Redesigning a minibinder for a Trichuris globin domain-containing protein

The target is a globin domain-containing protein from Trichuris.

Target sequence: MLNKAIVILLTLGFAAVGTYASSASIIKEQISKIEVNEENGGKLYEVFFTVKPEFHKFFDLKHAPEGKDVAHNQRFKTLGKLFLEKLKRIVMACEDEHQLKEEIKGLKMDHDPRHVGLTELKGAKPILMKFIEQQVGMTEEQKHAWTEMFKKFEKEYSELH

Starting minibinder: MSENYKNLSLEERLKRADKLNKKALKMDKKYVMGEMNRELKRRAESGESSEESDKEIRKEKYKEFRKIQKQGEKEHKEYKKEIREKYKKKQ

The predicted pose of the binder on its target:
Amino acid sequence: MLNKAIVILLTLGFAAVGTYASSASIIKEQISKIEVNEENGGKLYEVFFTVKPEFHKFFDLKHAPEGKDVAHNQRFKTLGKLFLEKLKRIVMACEDEHQLKEEIKGLKMDHDPRHVGLTELKGAKPILMKFIEQQVGMTEEQKHAWTEMFKKFEKEYSELH
Amino acid sequence: MSENYKNLSLEERLKRADKLNKKALKMDKKYVMGEMNRELKRRAESGESSEESDKEIRKEKYKEFRKIQKQGEKEHKEYKKEIREKYKKKQ
């Protein structure tokens, strides 16, 4: 009887905390479960070219790389690791407006010369959502939290000229 | 686009491939070095930087770029081999 009441109390307390948890706290927790390394970088780009094969042109490739060859390609393993490093910095900075703006300025500087604008960066959302779901799973609450972060990112990106 | 490519000599096809490879490598280098510089700036602003830690960050980022460059050069050689083989078959 006492153990049952303790379990119920802890369950209610945990649910209340989960209800008030910010989207930032949720995505920071989830991103921490994904190791930033070349193996996961390669897996990210495998998802990338599966979801958006037409984006091969931004890497000056004649056609999209196929399947597992992407995941083992040293170029995409290294670029994917760097992408995950950047994603983690953006997530960790999502509550610091100055730092978030600095990270977004860097993205614009890196992508504007490639003619990659906001429309193409919005294409990154389905890639990242699929990758995160594959790596660590995703509940509806977690999907919502990532969606809120993408909305904030897109707003900040569009406000930088 | 594809029709313009079909009318090019072998030499011009190879020159186009070389230009694309140089552009791709230049953009990859800008990305890696840009990320390096932003990390160094972030660490300086937060009081985490030191001469030793900055040196290690630069070393790691140059190493990462060299991995990209090496793979890109390998792929570029294979791409040009494909261009020569396809051109020969169409002659």
């Amino acid at each position: 009887m006492l153990n049952k009441a303790i379990v119920i109390l802890l369950t209610l307390g945990f649910a209340a905390v989960g209800t008030y948890a910010s989207s930032a706290s949720i995505i920071k927790e989830q991103i921490s479960k994904i190791e930033v390394n070349e193996e996961n970088g390669g897996k990210l780009y495998e998802v990338f070219f599966t979801v958006k094969p037409e984006f091969h042109k931004f890497f000056d490739l004649k056609h999209a790389p196929e399947g597992k060859d992407v995941a083992h390609n040293q170029r995409f393993k290294t670029l994917g690791k760097l992408f995950l490093e950047k994603l983690k910095r953006i997530v960790m900075a999502c509550e610091d407006e100055h730092q978030l703006k600095e990270e977004i300025k860097g993205l614009k500087m890196d992508h504007d010369p490639r003619h990659v604008g906001l429309t193409e960066l919005k294409g990154a959302k389905p890639i990242l959502m699929k990758f995160i779901e594959q790596q660590v799973g995703m509940t509806e609450e977690q999907k919502h939290a990532w969606t809120e972060m993408f909305k904030k990112f897109e707003k900040e990106y569009s406000e930088l000229h | 686009m594809s029709e313009n490519y079909k009318n090019l000599s072998l030499e011009e096809r190879l020159k186009r491939a070389d230009k694309l490879n140089k552009k791709a490598l230049k953009m990859d280098k800008k990305y890696v070095m840009g990320e390096m510089n932003r990390e160094l700036k972030r660490r300086a602003e937060s009081g985490e930087s030191s001469e030793e830690s900055d040196k290690e960050i630069r070393k790691e980022k140059y190493k990462e770029f060299r991995k990209i460059q090496k793979q890109g050069e390998k792929e570029h050689k294979e791409y040009k081999k494909e261009i020569r083989e396809k051109y020969k078959k169409k002659q």

All structures and binding changes described here are computed predictions, and none has been checked by measurement.

The first step, K67Q, ranks about level with the starting design, which remains the reference. It removes a positive charge from the binder's second helix. Neither version settles into a reliable position on the target, so there are no contacts to interpret.

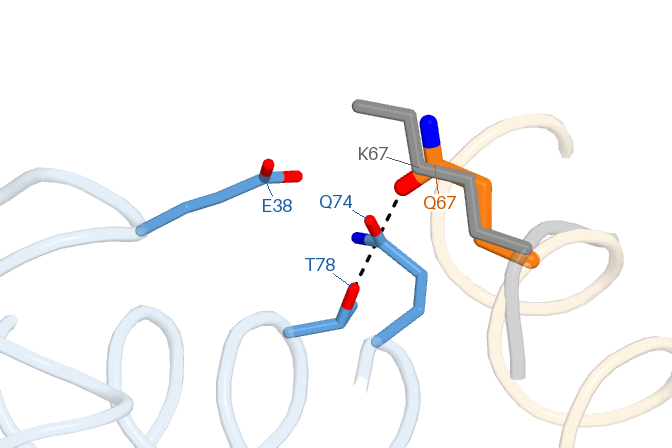
K67Q near target Glu38, Gln74 and Thr78, with the old side chain gray, the new one orange and target residues blue. Only one of the repeated predictions is pictured each time, with dashes for its possible hydrogen bonds; a bond that most other predictions lack is treated as absent in the text.

Next, K23M is disfavored by the calculation and is dropped. It trades a charged side chain on the first helix for a hydrophobic one. The binding mode is uncertain before and after, so no particular contact can be blamed.

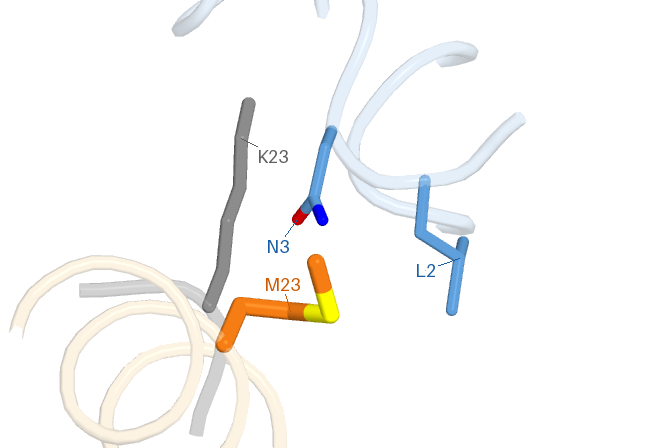
K23M near target Leu2 and Asn3, with the old binder laid onto the new pose.

With Y79D, the design is expected to be a much stronger binder, and it becomes the reference. The model now places the binder credibly on the target, yet the new Asp79, on the second helix, makes no lasting contact with it. The benefit is probably indirect: replacing a bulky ring with a small acid may change how the binder's helices sit or remove an obstacle to docking.

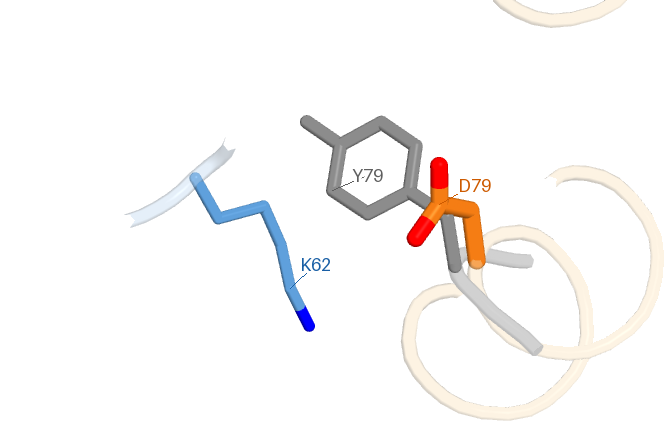
Y79D, shown with target Lys62.

The mutation K23R scores above the reference and is carried forward. Binder Lys23 had no stable partner, whereas Arg23 lies against Asp60 in a target loop and forms a salt bridge with it. Binder Asp28 also gains contact with target Leu79. Arginine's longer reach and broad charged tip plausibly engage the acid in a way that lysine does not, and methionine could offer no such charge.

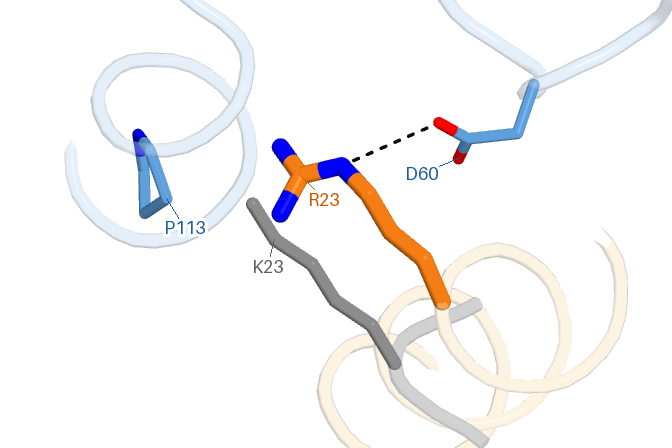
K23R, shown with target Asp60 and Pro113.

The pair D28E + R42K, both on the first helix, is predicted to be very damaging and is discarded. Binder Asp28 bridges target Arg75 and Arg114; Glu28 keeps Arg75 and its contact with Leu79 but loses Arg114. Binder Arg42 rests against target Arg89 and pairs with Glu103, while Lys42 only grazes Glu103. Nearby, binder Met27 loses Arg114 and Tyr31 loses Leu79, although new hydrogen bonds form to the target backbone. Preserving charge does not preserve geometry, but this step cannot divide the blame between the mutations.

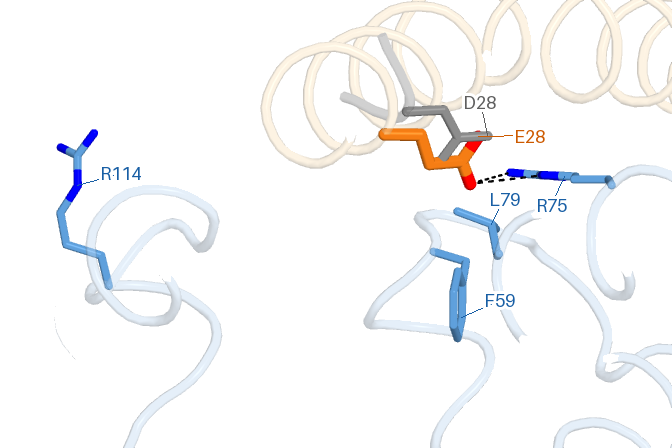
D28E, shown with target Phe59, Arg75, Leu79 and Arg114.

R38F ranks far worse than the reference, which stays in place. On the first helix, binder Arg38 touches target Gly106 and forms a salt bridge with Asp110, despite lying near the positive Lys86. Phenylalanine meets Glu102, Glu103 and Gly106 but cannot pair with an acid, and binder Arg42 loses its contacts with Arg89 and Glu103 too. This acidic patch appears to suit a positive side chain better than a hydrophobic ring.

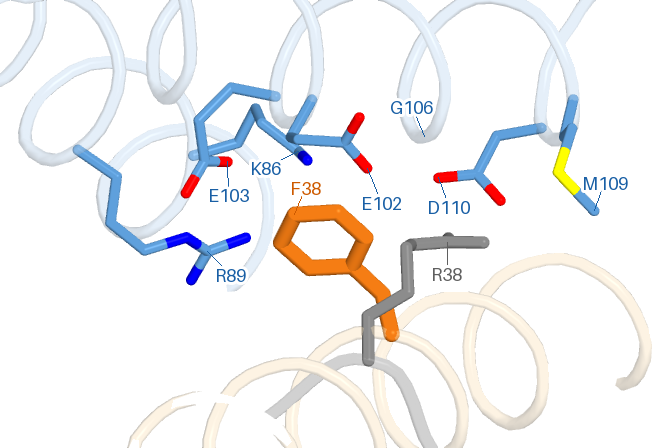
R38F among target Lys86, Arg89, Glu102, Glu103, Gly106, Met109 and Asp110.

The calculation treats K67A as tolerated, with no real gain, so the reference is unchanged. Alanine keeps the contact with target Gln74 but gives up the lysine's salt bridge with target Glu38, and binder Asp28 slips away from Leu79. That bridge seems to contribute little, perhaps because exposed charges are already well served by water.

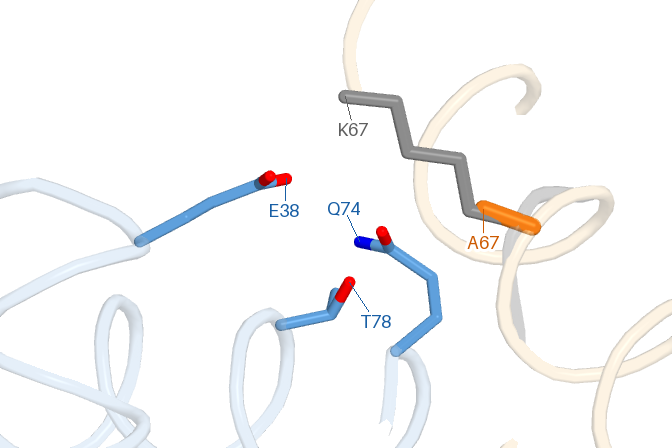
K67A, shown with target Glu38, Gln74 and Thr78.

L20H is expected to give a weaker binder and is not kept. Binder Leu20, on the first helix, leans against target Asp60. Histidine holds that contact and adds a hydrogen bond to the backbone of Asp60, while binder Asp28 loses Leu79. The new bond may not repay the cost of drawing a rigid, polar ring out of water.

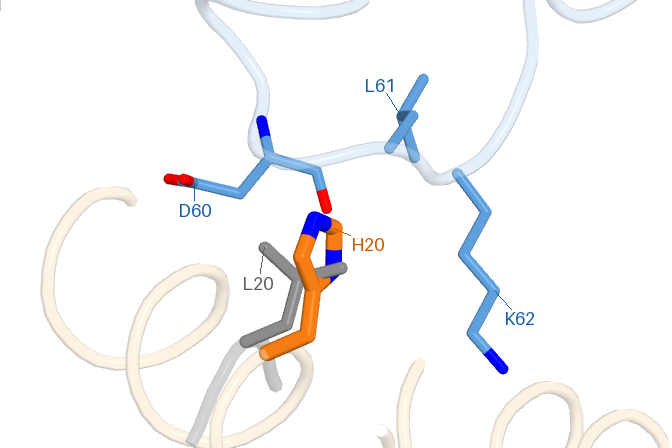
L20H beside target Asp60, Leu61 and Lys62.

Together, L20M + G72L are favored by the calculation, and both enter the reference. The flexible Met20 extends along the target loop, reaching Leu61 and Lys62 as well as Asp60. On the second helix, binder Gly72 had no persistent contact, whereas Leu72 rests against target Arg75. Both add nonpolar surface to the interface, and leucine generally supports a helix better than glycine. Either mutation, or both, could account for the gain.

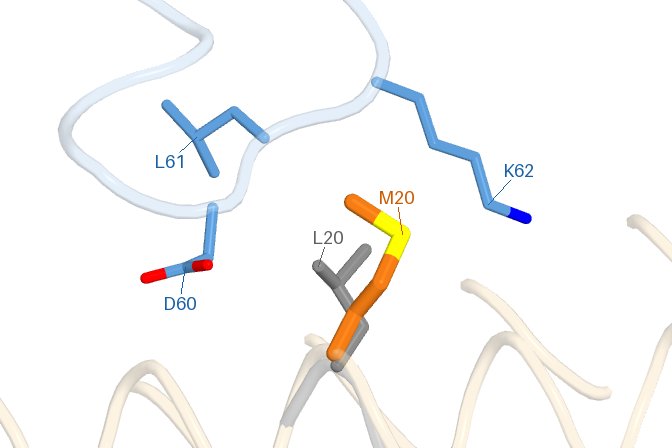
L20M beside target Asp60, Leu61 and Lys62.

A24Y scores far below the new reference and is set aside. Binder Ala24 sits against target Asp60, one helical turn from Met20. Tyrosine keeps the contact and donates or accepts a hydrogen bond at the Asp60 backbone, and binder Lys61 gains target Leu82. However, Met20 loses target Leu61 and Lys62. The large ring probably crowds the loop, suggesting that the small size of alanine is useful here.

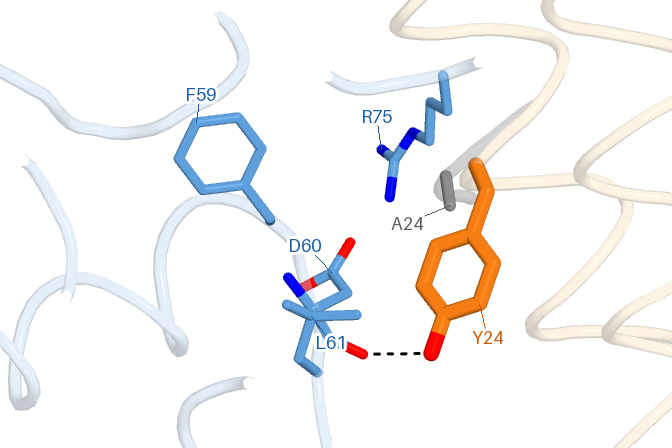
A24Y, shown with target Phe59, Asp60, Leu61 and Arg75.

On its own, D28E ranks worse, so the binder keeps Asp28. This time glutamate retains the salt bridges with target Arg75 and Arg114 and the contact with Leu79, but binder Met20 loses Leu61 and Lys62. The extra methylene may nudge the first helix out of position. This mutation could explain part of the earlier loss with R42K, although the reference has since changed.

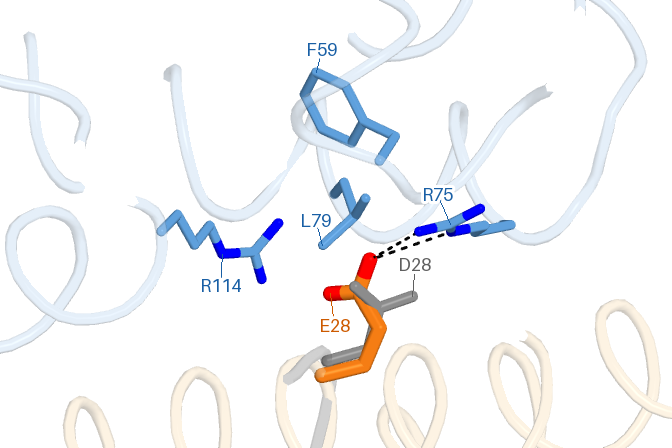
D28E, shown with target Phe59, Arg75, Leu79 and Arg114.

For L72I + E75L, the prediction is a much weaker binder, and neither mutation is retained. In the reference, binder Leu72 contacts target Arg75, and binder Glu75 hydrogen-bonds to Asn73 in a target loop. The variant has no dependable docked position. Isoleucine branches close to the backbone and may fit poorly, while leucine's side chain cannot hydrogen-bond, but their effects are not separated here.

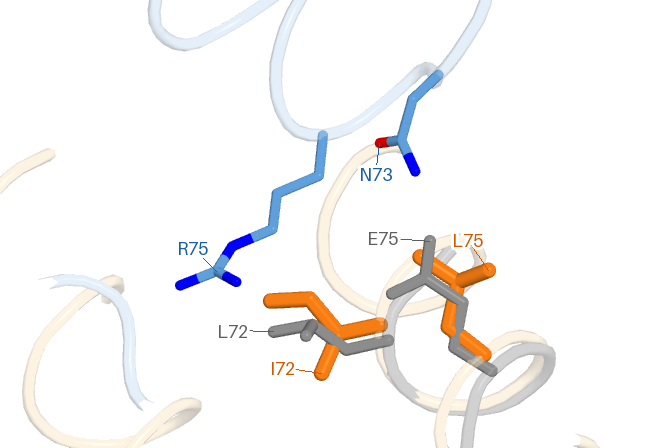
L72I + E75L near target Asn73 and Arg75, with the variant laid onto the earlier design's pose.

E75N leaves the ranking essentially unchanged, and the reference stands. The shorter asparagine only brushes target Asn73, losing the hydrogen bond, while binder Gln71 gains one to the backbone of target Gln74. The original bond therefore looks replaceable. This points some suspicion at Ile72 in the previous step, though a hydrophobic residue at binder position 75 could also be the problem.

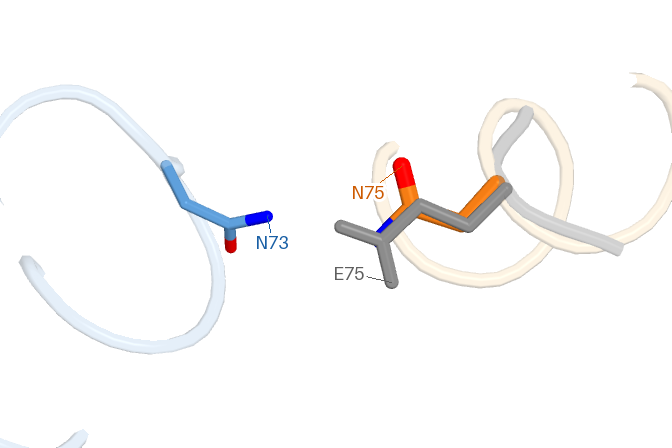
E75N beside target Asn73.

The charge reversal E35K, on the first helix, is predicted to be roughly neutral and is not adopted. Binder Glu35 pairs with target Lys86 and Arg89 but lies close to the negative Asp110. Lysine instead bridges to Asp110 and touches Leu82. The binder's neighboring residues adjust: Glu39 pairs with Arg89 as Arg42 leaves it, Lys30 meets Pro113, and Arg38 meets Met109 and moves away from Lys86. With both charges on offer, the target apparently accommodates either sign here.

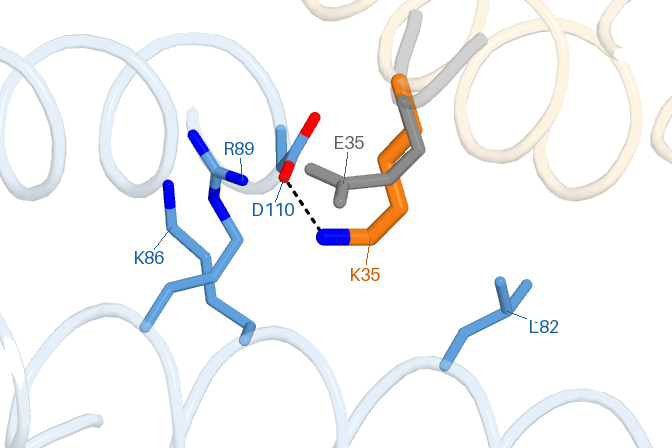
E35K among target Leu82, Lys86, Arg89 and Asp110.

E64D + I83L, both on the second helix, score about the same as the reference and are not carried forward. Like Glu64, binder Asp64 touches target Thr78 and pairs with Lys81, but its unfavorable acidic neighbor is now Glu38 rather than Glu85. Binder Ile83 only skims target Lys62, and Leu83 has no consistent contact. Elsewhere, binder Lys61 gains Leu82 and binder Glu60 approaches the like-charged Glu85. The surviving salt bridge and offsetting small changes may explain the tie.

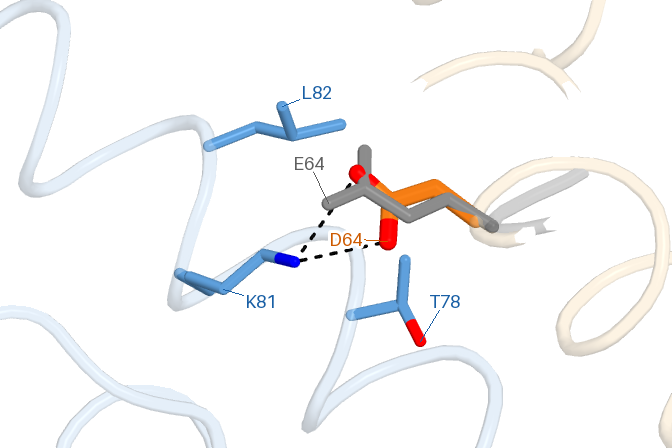
E64D, shown with target Thr78, Lys81 and Leu82.

The combination M27L + D28I is strongly disfavored by the calculation and is rejected. In the reference, binder Met27 lies along target Arg114, and Asp28 pairs with both Arg75 and Arg114. The variant can no longer be placed reliably. Putting a hydrophobic side chain where an acid met these arginines is a likely cause, though the branched Leu27 may contribute.

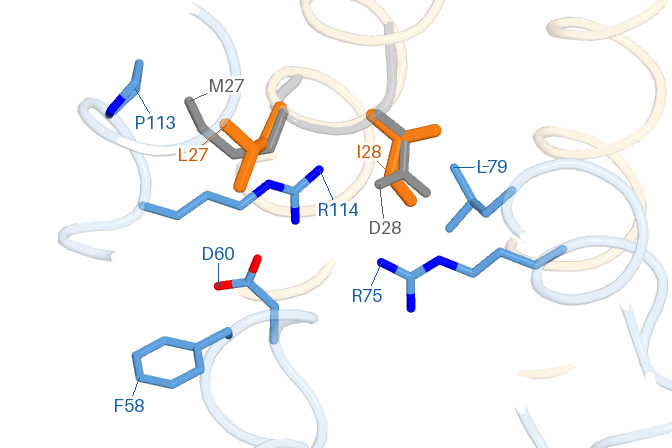
M27L + D28I near target Phe58, Asp60, Arg75, Leu79, Pro113 and Arg114, with the variant laid onto the earlier design's pose.

The best design overall carries L20M + K23R + G72L + Y79D. It ranks far above the start and has a confidently predicted interface.

Final minibinder: MSENYKNLSLEERLKRADKMNKRALKMDKKYVMGEMNRELKRRAESGESSEESDKEIRKEKYKEFRKIQKQLEKEHKEDKKEIREKYKKKQ

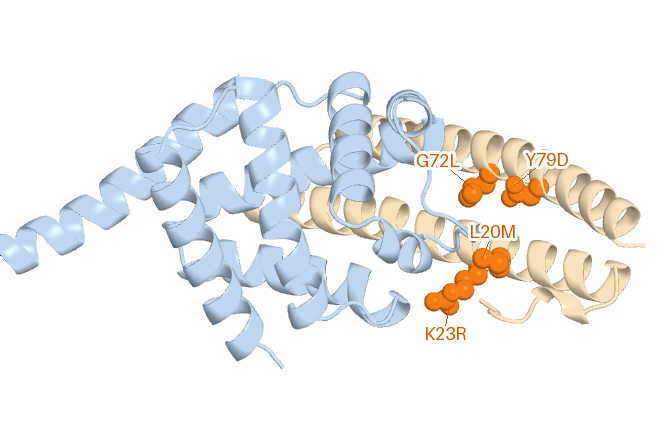
The final complex, with the target pale blue, the binder pale orange and side chains that differ from the start as orange spheres.

For this target, the predictions favor well-fitted charge pairs supported by nonpolar contacts. On the binder's first helix, they favor Arg23 and a small Ala24 against the target's Asp60 loop, and a short acid, Asp28, between target Arg75 and Arg114. Binder Arg38 suits target Asp110, and Arg42 pairs with Glu103, though it was never varied alone. Met20 along the loop and second-helix Leu72 against Arg75 are favored as a pair, and binder Asp79 is much preferred to tyrosine despite making no steady contact.

Binder Met27, Tyr31, Ile68 and Gln71 also line the modelled interface, and Lys61 and Glu64 pair with target Glu85 and Lys81, but their individual importance is untested. There is more latitude at binder positions 35, where either charge serves, 67, where alanine suffices, and 75, where asparagine is tolerated. The predictions argue against histidine at binder position 20, bulk at 24, a longer acid at 28 and a hydrophobic ring at 38, and against the paired nonpolar replacements at 27 and 28 or 72 and 75. An added hydrogen bond is not, by itself, a sign of stronger predicted binding.